# Changing a nanobody against a FAS1-like dehydratase domain

The target is a FAS1-like dehydratase domain-containing protein from Sphingomonadales.

Target sequence: MTMQAMPDDLADWIGVLLITSDAAAVVEHGAIQGFAAAIEDGNPLYWDEQAAKPITGGIIAPPALLSAWTRPDRWSPAAVSVARPLELHFRLKERLGYPNAIVASASTEYLEPARPGDRICAEQQLAQLGPVVETRLGKGRYWTLLVHYRRDDGELLGTESLTFFGYGKKAR

Starting nanobody, numbered sequentially along the chain: QVQLVETGGGLVQPGGSLRLSCTASGFKLRNYATTWYRQAPGKQRELVAVIGPSGDNTNYTDSVRGRFTISRDNTKNMVYLQMNSLKPEDTAVYYCNVVATDSWGQGTQVTVSS

Computed backbone of the complex, before any changes:
């Protein structure tokens, strides 16, 4: 059944935890060290268990990898469709009818480091949906997503805030 | 193929109860907040209840609060709406939906009449 023209029900979703992705992989030493080597980051907290132990209680993952641990495999033999890290953005873009979107701002608050052995999920939430505005890119709307990264014991590791601007010809 | 199917509607007297079910094929509901909507004849579709992916975040429209309970069983890929103390104004087609999608099922008719 095709949905009839309806009030914008997206306001009912503000502040509700809408989509949770599954952890893609266990945080592991090899991934930590591979990333650190690729960016030439010699921080002993990523490399040296003995140096890390008195400071952080052991090896930690670089904060910059936080979102990487939740990225799903590109393919799985048993996969029914699973939520992606930015799926909420793509659903909002489609629902609002904007063919174009850009990231207007992004920031991440880091609270606790990920550690070898952790499994991390991403919880996507709509935080704000702005009114239609006129810009150099045309008429469009801003929306802000929060992505909460949690260990499977429930501990919040960090929160990413992403503000998008959707624009272009809106589907009626 | 992604589909949502609503079941459990029927004819019931005022004060009665019904339990609606929503199931999905082609994807897992456990990753999505799921919403029940209803649409009465001549009215716009309205939000009834919402439940978060893990089952812990629920909310209801005021007219059903205390009478309806939304719940989920992620191992069965199902979301439910328990409807108690039904009133004639609850008469509508009920739909489940996930995360602002334009993909809707056929819905299930609930009729509350003496």
């Amino acid at each position: 059944m095709t949905m009839q023209a309806m009030p914008d029900d997206l306001a009912d979703w503000i502040g509700v935890l809408l989509i949770t992705s599954d952890a893609a992989a266990v945080v592991e030493h090899g991934a930590i060290q591979g990333f650190a080597a690729a960016i030439e980051d010699g921080n002993p907290l990523y490399w040296d268990e003995q140096a890390a132990k008195p400071i952080t209680g052991g090896i930690i993952a670089p904060p910059a990898l936080l979102s990487a641990w939740t990225r799903p495999d590109r393919w799985s033999p048993a996969a029914v469709s699973v939520a992606r890290p930015l799926e909420l953005h793509f659903r909002l873009k489609e629902r609002l009818g904007y063919p174009n979107a850009i990231v207007a701002s992004a920031s991440t608050e880091y609270l606790e480091p990920a550690r070898p052995g952790d499994r991390i999920c991403a919880e996507q939430q709509l935080a704000q949906l702005g009114p239609v505005v006129e810009t150099r890119l045309g008429k469009g709307r801003y929306w802000t997503l929060l992505v909460h990264y949690r260990r499977d014991d429930g501990e919040l590791l960090g929160t990413e805030s992403l503000t998008f601007f959707g624009y272009g010809k809106k589907a009626r | 193929q992604v589909q949502l199917v609503e079941t459990g509607g029927g004819l019931v007297q005022p004060g009665g109860s019904l339990r609606l079910s929503c199931t999905a094929s082609g994807f897992k509901l456990r990753n999505y907040a799921t919403t029940w909507y209803r649409q009465a004849p001549g009215k716009q579709r309205e939000l009834v209840a919402v439940i978060g992916p893990s089952g812990d975040n629920t909310n209801y429209t005021d007219s059903v609060r205390g009478r309806f309970t939304i719940s989920r069983d992620n191992t069965k890929n199902m979301v439910y709406l328990q409807m108690n103390s039904l009133k004639p104004e609850d008469t509508a087609v009920y739909y489940c939906n996930v995360v602002a999608t334009d993909s809707w099922g056929q819905g299930t008719q609930v009729t509350v009449s003496s």

None of these binders has been made or assayed; all structures and binding effects are computed predictions.

## Round 1: Tyr32→Phe/Ala33→Trp

This CDR1 pair gives a large predicted loss. In the starting baseline, Tyr32 hydrogen-bonds to target Glu87 and rests against Ile19, while Ala33 pairs backbones with target Leu18. The variant cannot be placed reliably, so the missing hydroxyl and added bulk are only suspects.

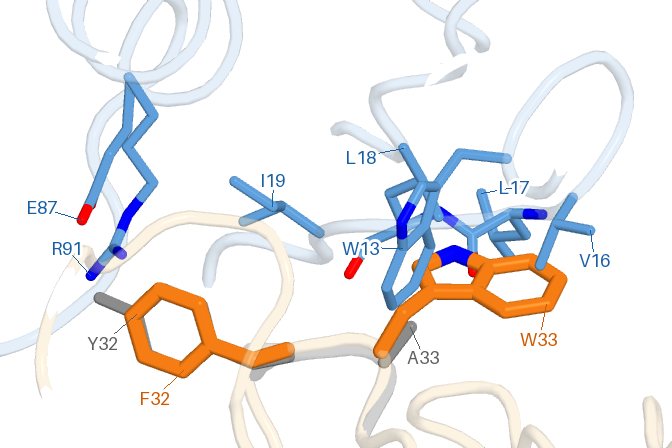
Tyr32→Phe/Ala33→Trp overlaid on the baseline pose, with old side chains gray, new ones orange and target residues, including Leu18, Ile19 and Glu87, blue. Each close-up shows one of several predicted models, with close polar atoms joined by dashes; the text counts only contacts that most of the models share.

## Round 2: Tyr32→Trp/Ala33→Pro/Ala100→Met

These changes are expected to hurt badly. Baseline Ala100, in CDR3, only grazes target Trp13 and Arg95, and no trustworthy pose shows what replaces that. Proline lacks a backbone NH and might disrupt pairing with target Leu18, but no change is isolated.

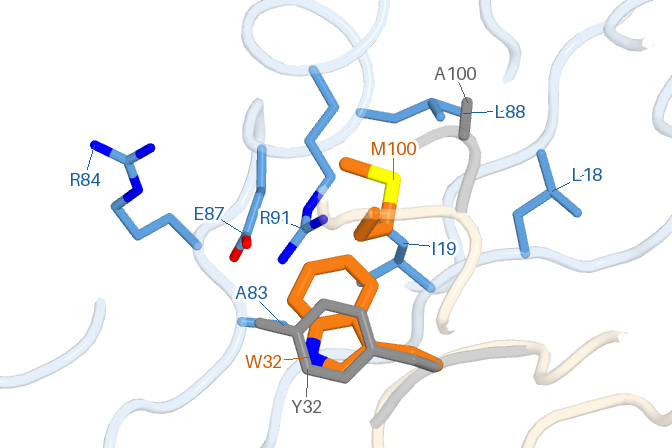
Tyr32→Trp/Ala100→Met overlaid on the baseline pose near target Ile19, Glu87 and Arg91.

## Round 3: Phe27→Leu

Leucine here in CDR1 is a predicted gain and enters the baseline. Neither side chain holds a consistent target contact, and binder Val99 loses its packing against target Leu18, so the contacts leave the gain unexplained.

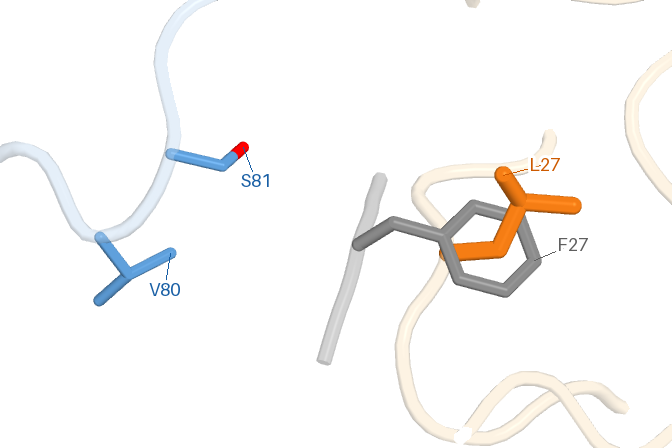
Phe27→Leu with target Val80 and Ser81.

## Round 4: Asn57→Gln/Val99→Leu

The pair is expected to help, and both carry forward. In CDR2, Gln57 settles against target Leu17, which asparagine hardly reaches. In CDR3, Leu99 keeps target Trp13 and trades Ile19 for Leu18. Longer side chains may fit this hydrophobic patch well enough to offset lost CDR3 backbone hydrogen bonds to target Arg91 and Arg95.

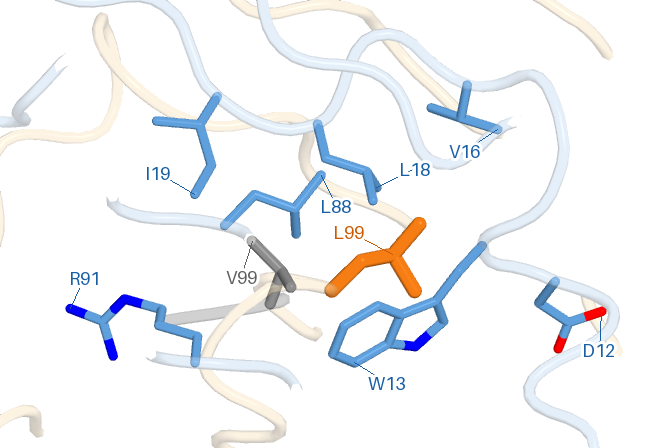
Val99→Leu beside target Trp13, Leu18 and Ile19.

## Round 5: Lys28→Thr

A predicted loss follows this CDR1 change. Lys28 brushes target Asp22, whereas threonine has no lasting contact. Losing a positive charge near that acid may be the cost, despite new hydrogen bonds elsewhere to target Arg91 and Arg95.

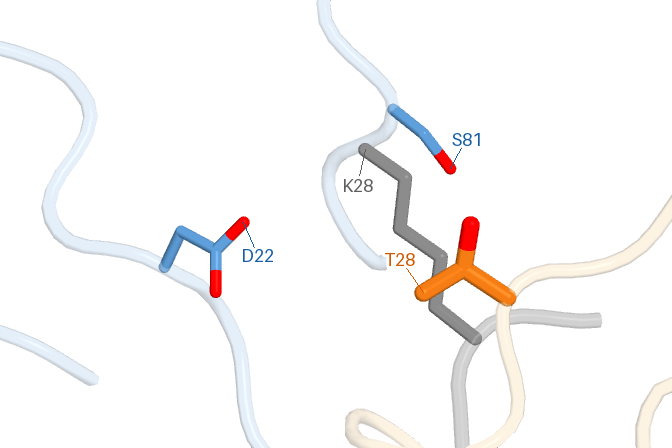
Lys28→Thr near target Asp22 and Ser81.

## Round 6: Leu27→Gln

Glutamine is expected to hurt, so leucine stays. The new side chain adds only a glancing contact with target Arg91, which explains little. Perhaps leucine suits the shape of CDR1 itself.

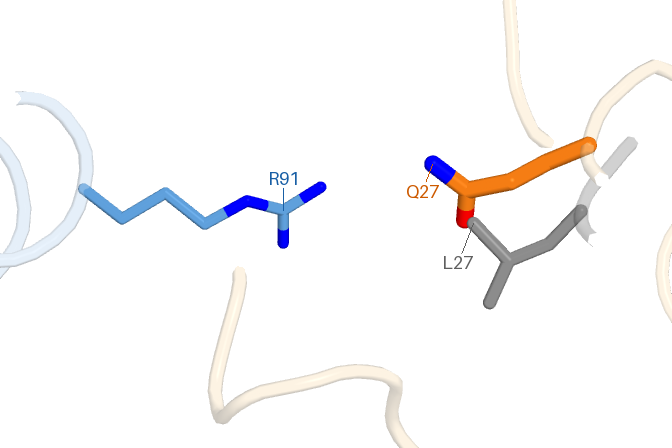
Leu27→Gln with target Arg91.

## Round 7: Gly52→Asn

Adding a side chain here in CDR2 brings a predicted loss. Asn52 lies against target Leu17, which glycine only skims, and hydrogen bonds appear elsewhere to target Gly15 and Arg95. These contacts do not explain the result; the loop may need glycine's backbone freedom.

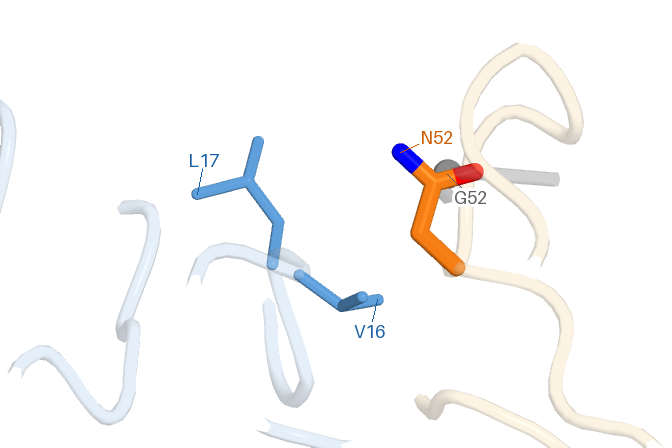
Gly52→Asn beside target Val16 and Leu17.

## Round 8: Val50→Leu/Ala100→Arg/Thr101→Ser

Together these yield a predicted gain and become the baseline. In CDR2, Leu50 firms up a marginal contact with target Val16. Arg100 exchanges alanine's contact with target Ile19 for a salt bridge to Glu87, though it also lies against the target's like-charged Arg91. Binder position 101 shifts from target Arg91 to Met6, and binder Gly26 gains a backbone hydrogen bond with target Ser81. Packing and charge pairing may both contribute, but neither can be singled out.

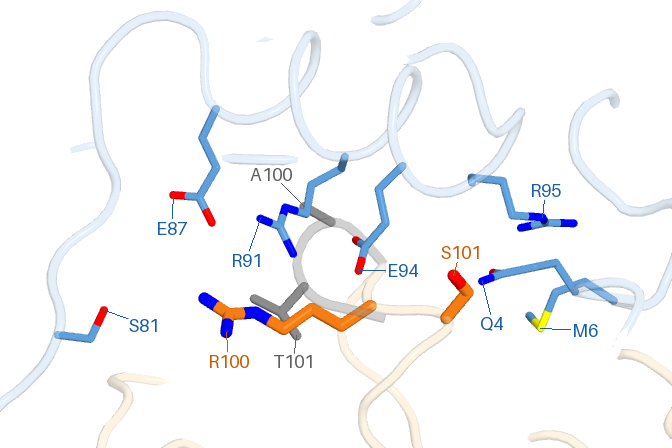
Ala100→Arg/Thr101→Ser near target Met6, Glu87 and Arg91, with the previous binder overlaid on the new pose.

## Round 9: Pro53→Ile

This CDR2 change is predicted to be about neutral, and proline stays. Pro53 already covers target Leu17, Leu18 and Thr20. Isoleucine adds target Ile19 and Glu123, plus a backbone hydrogen bond with Leu17, yet the extra contacts bring no evident benefit.

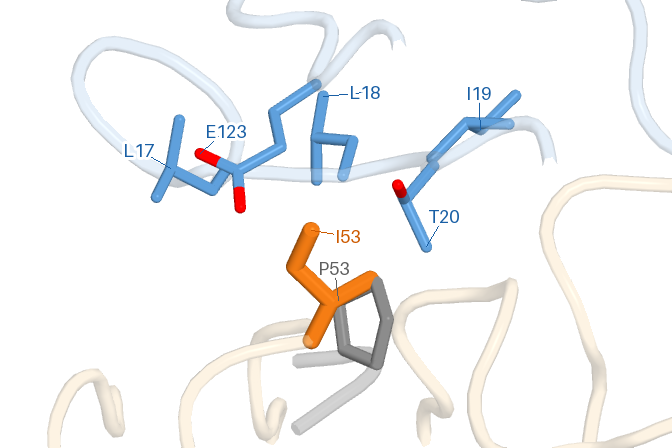
Pro53→Ile against target Leu17 through Thr20 and Glu123.

## Round 10: Lys28→Leu/Arg30→Asp/Asn59→His

The trio is expected to hurt. Baseline Lys28 and Arg30 now both form salt bridges to target Asp22. Both bridges vanish, and Asp30 puts a negative charge beside that acid, a plausible penalty. Leu28 also loosens contact with target Val80, while His59 in CDR2 preserves the hydrogen bond to target Asp12.

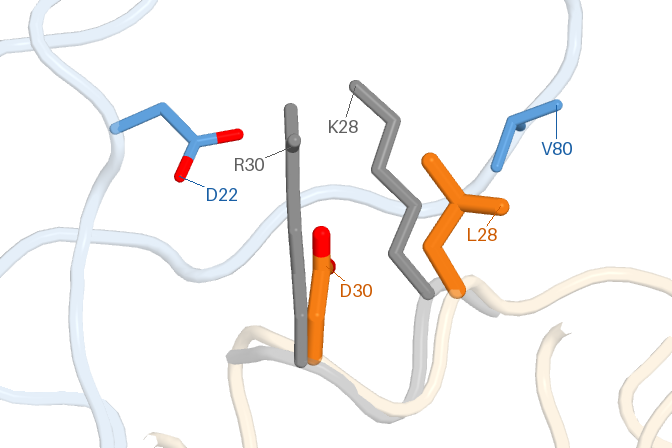
Lys28→Leu/Arg30→Asp near target Asp22 and Val80.

## Round 11: Lys28→Phe/Tyr32→Trp/Asn57-derived Gln57→Leu

Here the predicted loss is large. All three positions keep their packing but shed polar links: the salt bridge from Lys28 to target Asp22, the hydrogen bond from Tyr32 to target Glu87, and those from Gln57 to the target backbone at Gly15 and Leu17. Hydrophobic contact apparently cannot replace that set.

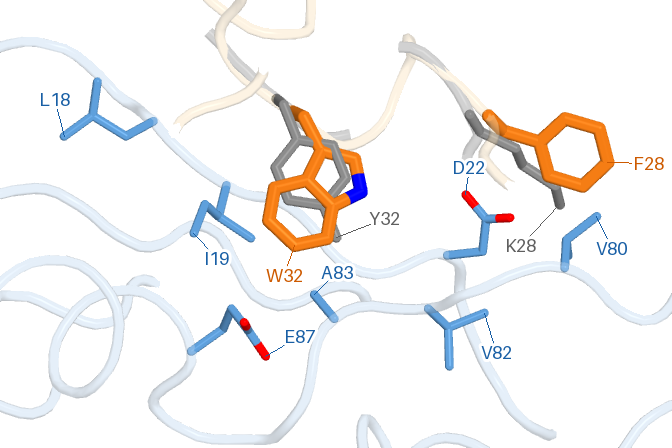
Lys28→Phe/Tyr32→Trp with target Ile19, Asp22, Val80 and Glu87.

## Round 12: Arg100→Lys/Ser101→Leu

These CDR3 changes are expected to hurt. Lys100 keeps the charge but loses the bridge to target Glu87, and Leu101 leaves target Met6; both merely graze target Arg91. Arginine's longer reach and forked tip may matter, although the two effects are not separated.

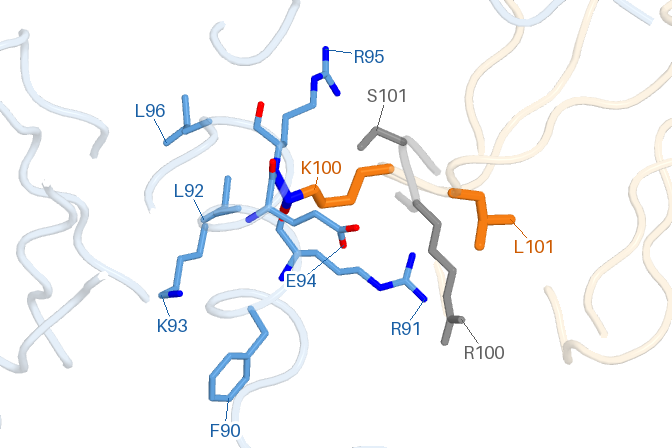
Arg100→Lys/Ser101→Leu beside target Arg91, Glu94 and Arg95.

## Round 13: Asp102→Tyr

Tyrosine at this CDR3 position comes out as a predicted loss. It removes an acid from beside target Glu94 and hydrogen-bonds to target Arg91, both seemingly attractive. However, binder Arg100 approaches the like-charged target Arg95, and CDR1 gives up contacts with target Thr20, Ser81 and Ala83. Those wider shifts may outweigh the local relief.

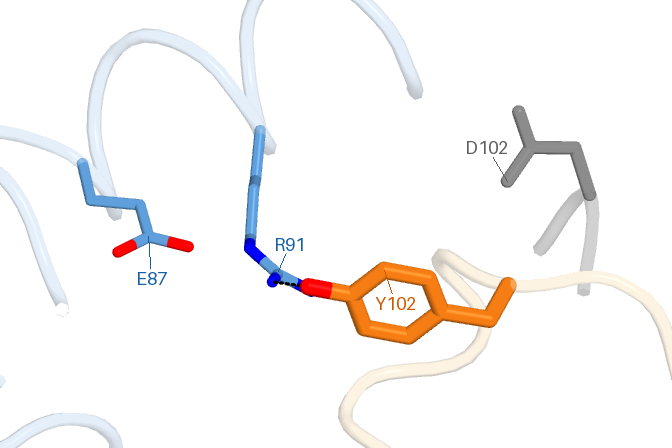
Asp102→Tyr near target Glu87 and Arg91, with the baseline overlaid on the new pose.

## Round 14: Leu50→Arg/Leu99→Phe/Ser101→Thr

This combination is expected to hurt. Arg50 reaches beyond target Val16 to Asp12 and Trp13, and Phe99 adds target Leu88, Arg91 and Leu92 to leucine's contacts. Meanwhile Thr101 leaves target Met6, and binder Gly26, Asn31 and Tyr37 each lose a contact. The extra bulk may unsettle the rest of the interface.

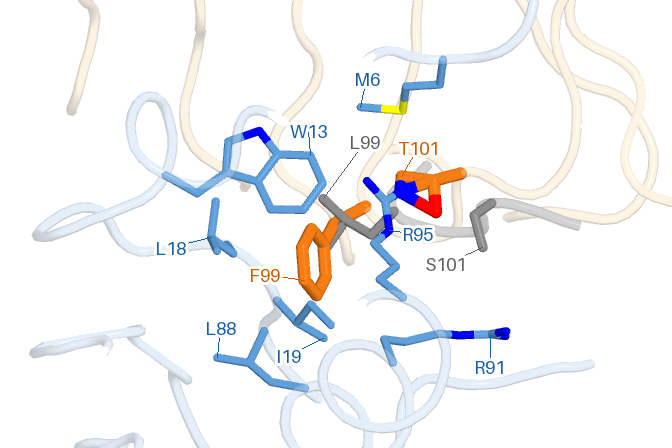
Leu99→Phe/Ser101→Thr among target Met6, Trp13, Leu88 and Arg91.

## Round 15: Tyr32→Phe

Removing just the hydroxyl produces a predicted loss. The ring still sits on target Ile19 and Ala83 but no longer engages Glu87, and binder Lys28 loses target Asp22 and Val80. This suggests that tyrosine's hydrogen bond helps seat CDR1, consistent with the earlier losses whenever Tyr32 is replaced.

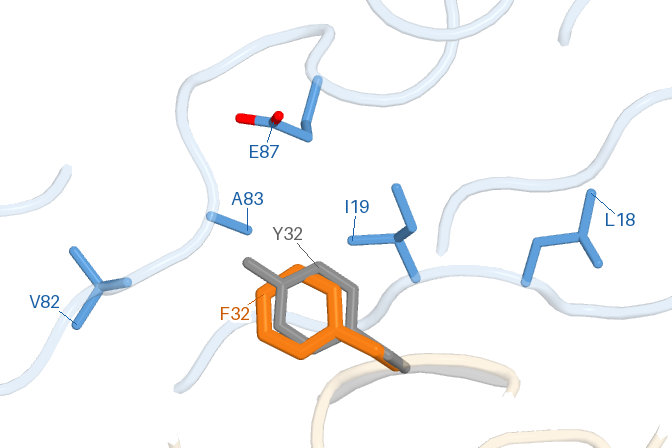
Tyr32→Phe beside target Ile19, Ala83 and Glu87.

## Round 16: Leu99→Thr

Threonine is expected to hurt. In the current baseline, Leu99 contacts target Trp13, Leu18 and Ile19. Thr99 gains hydrogen bonds to target Leu18 and Arg91 but loses Ile19, and binder Gly26 releases target Ser81. A small polar side chain probably covers this hydrophobic patch less well.

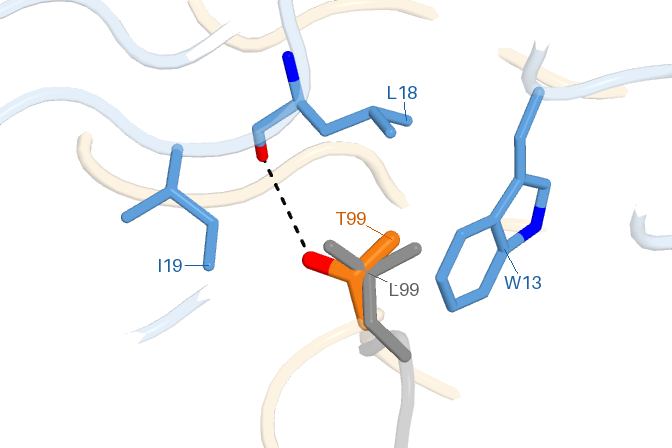
Leu99→Thr against target Trp13, Leu18 and Ile19.

## Round 17: Asn31→Ser/Ser101→Ala

Trimming these side chains leads to a predicted loss. In CDR1, Ser31 retains the hydrogen bonds to the target backbone at Thr20, but not asparagine's packing there or its bond to target Asp22. Ala101 only skims target Met6, where serine sits snugly. Either change could be responsible.

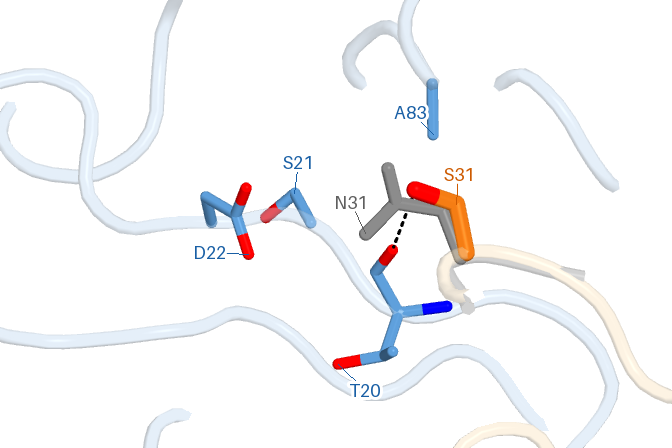
Asn31→Ser near target Thr20 and Asp22.

## The resulting design

The best design is the round 8 baseline, a large predicted gain over the start with a confidently modelled interface. It carries Phe27→Leu/Val50→Leu/Asn57→Gln/Val99→Leu/Ala100→Arg/Thr101→Ser.

Final sequence: QVQLVETGGGLVQPGGSLRLSCTASGLKLRNYATTWYRQAPGKQRELVALIGPSGDQTNYTDSVRGRFTISRDNTKNMVYLQMNSLKPEDTAVYYCNVLRSDSWGQGTQVTVSS

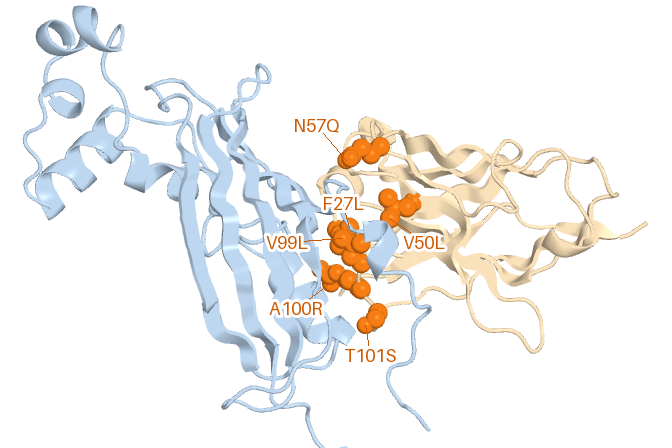
The whole final complex, with the target pale blue, the binder pale orange and side chains that differ from the start as orange spheres.

## What this target wants

The predictions favor a CDR1 whose positions 31 and 33 pair backbones with the target strand at Thr20 and Leu18. Tyr32 has the clearest side-chain support, supplying a ring for target Ile19 and a hydroxyl for Glu87. Positive Lys28 and Arg30, with polar Asn31, suit target Asp22.

In CDR3, they favor a medium hydrophobic residue, Leu99, over target Trp13, Leu18 and Ile19, with Arg100 reaching target Glu87 and small Ser101 beside target Met6. In CDR2, Leu50 covers target Val16 while Gln57 hydrogen-bonds to the neighboring target backbone. Most of these preferences come from grouped changes. Binder Leu27 and Gly52 are favored despite little contact, and position 53 accepts proline or isoleucine.

The predictions argue against placing an acid near target Asp22, trading polar links for hydrophobic bulk, or making position 99 small and polar. Extra local contacts are a poor guide on their own, especially when CDR1 loses its hold in exchange.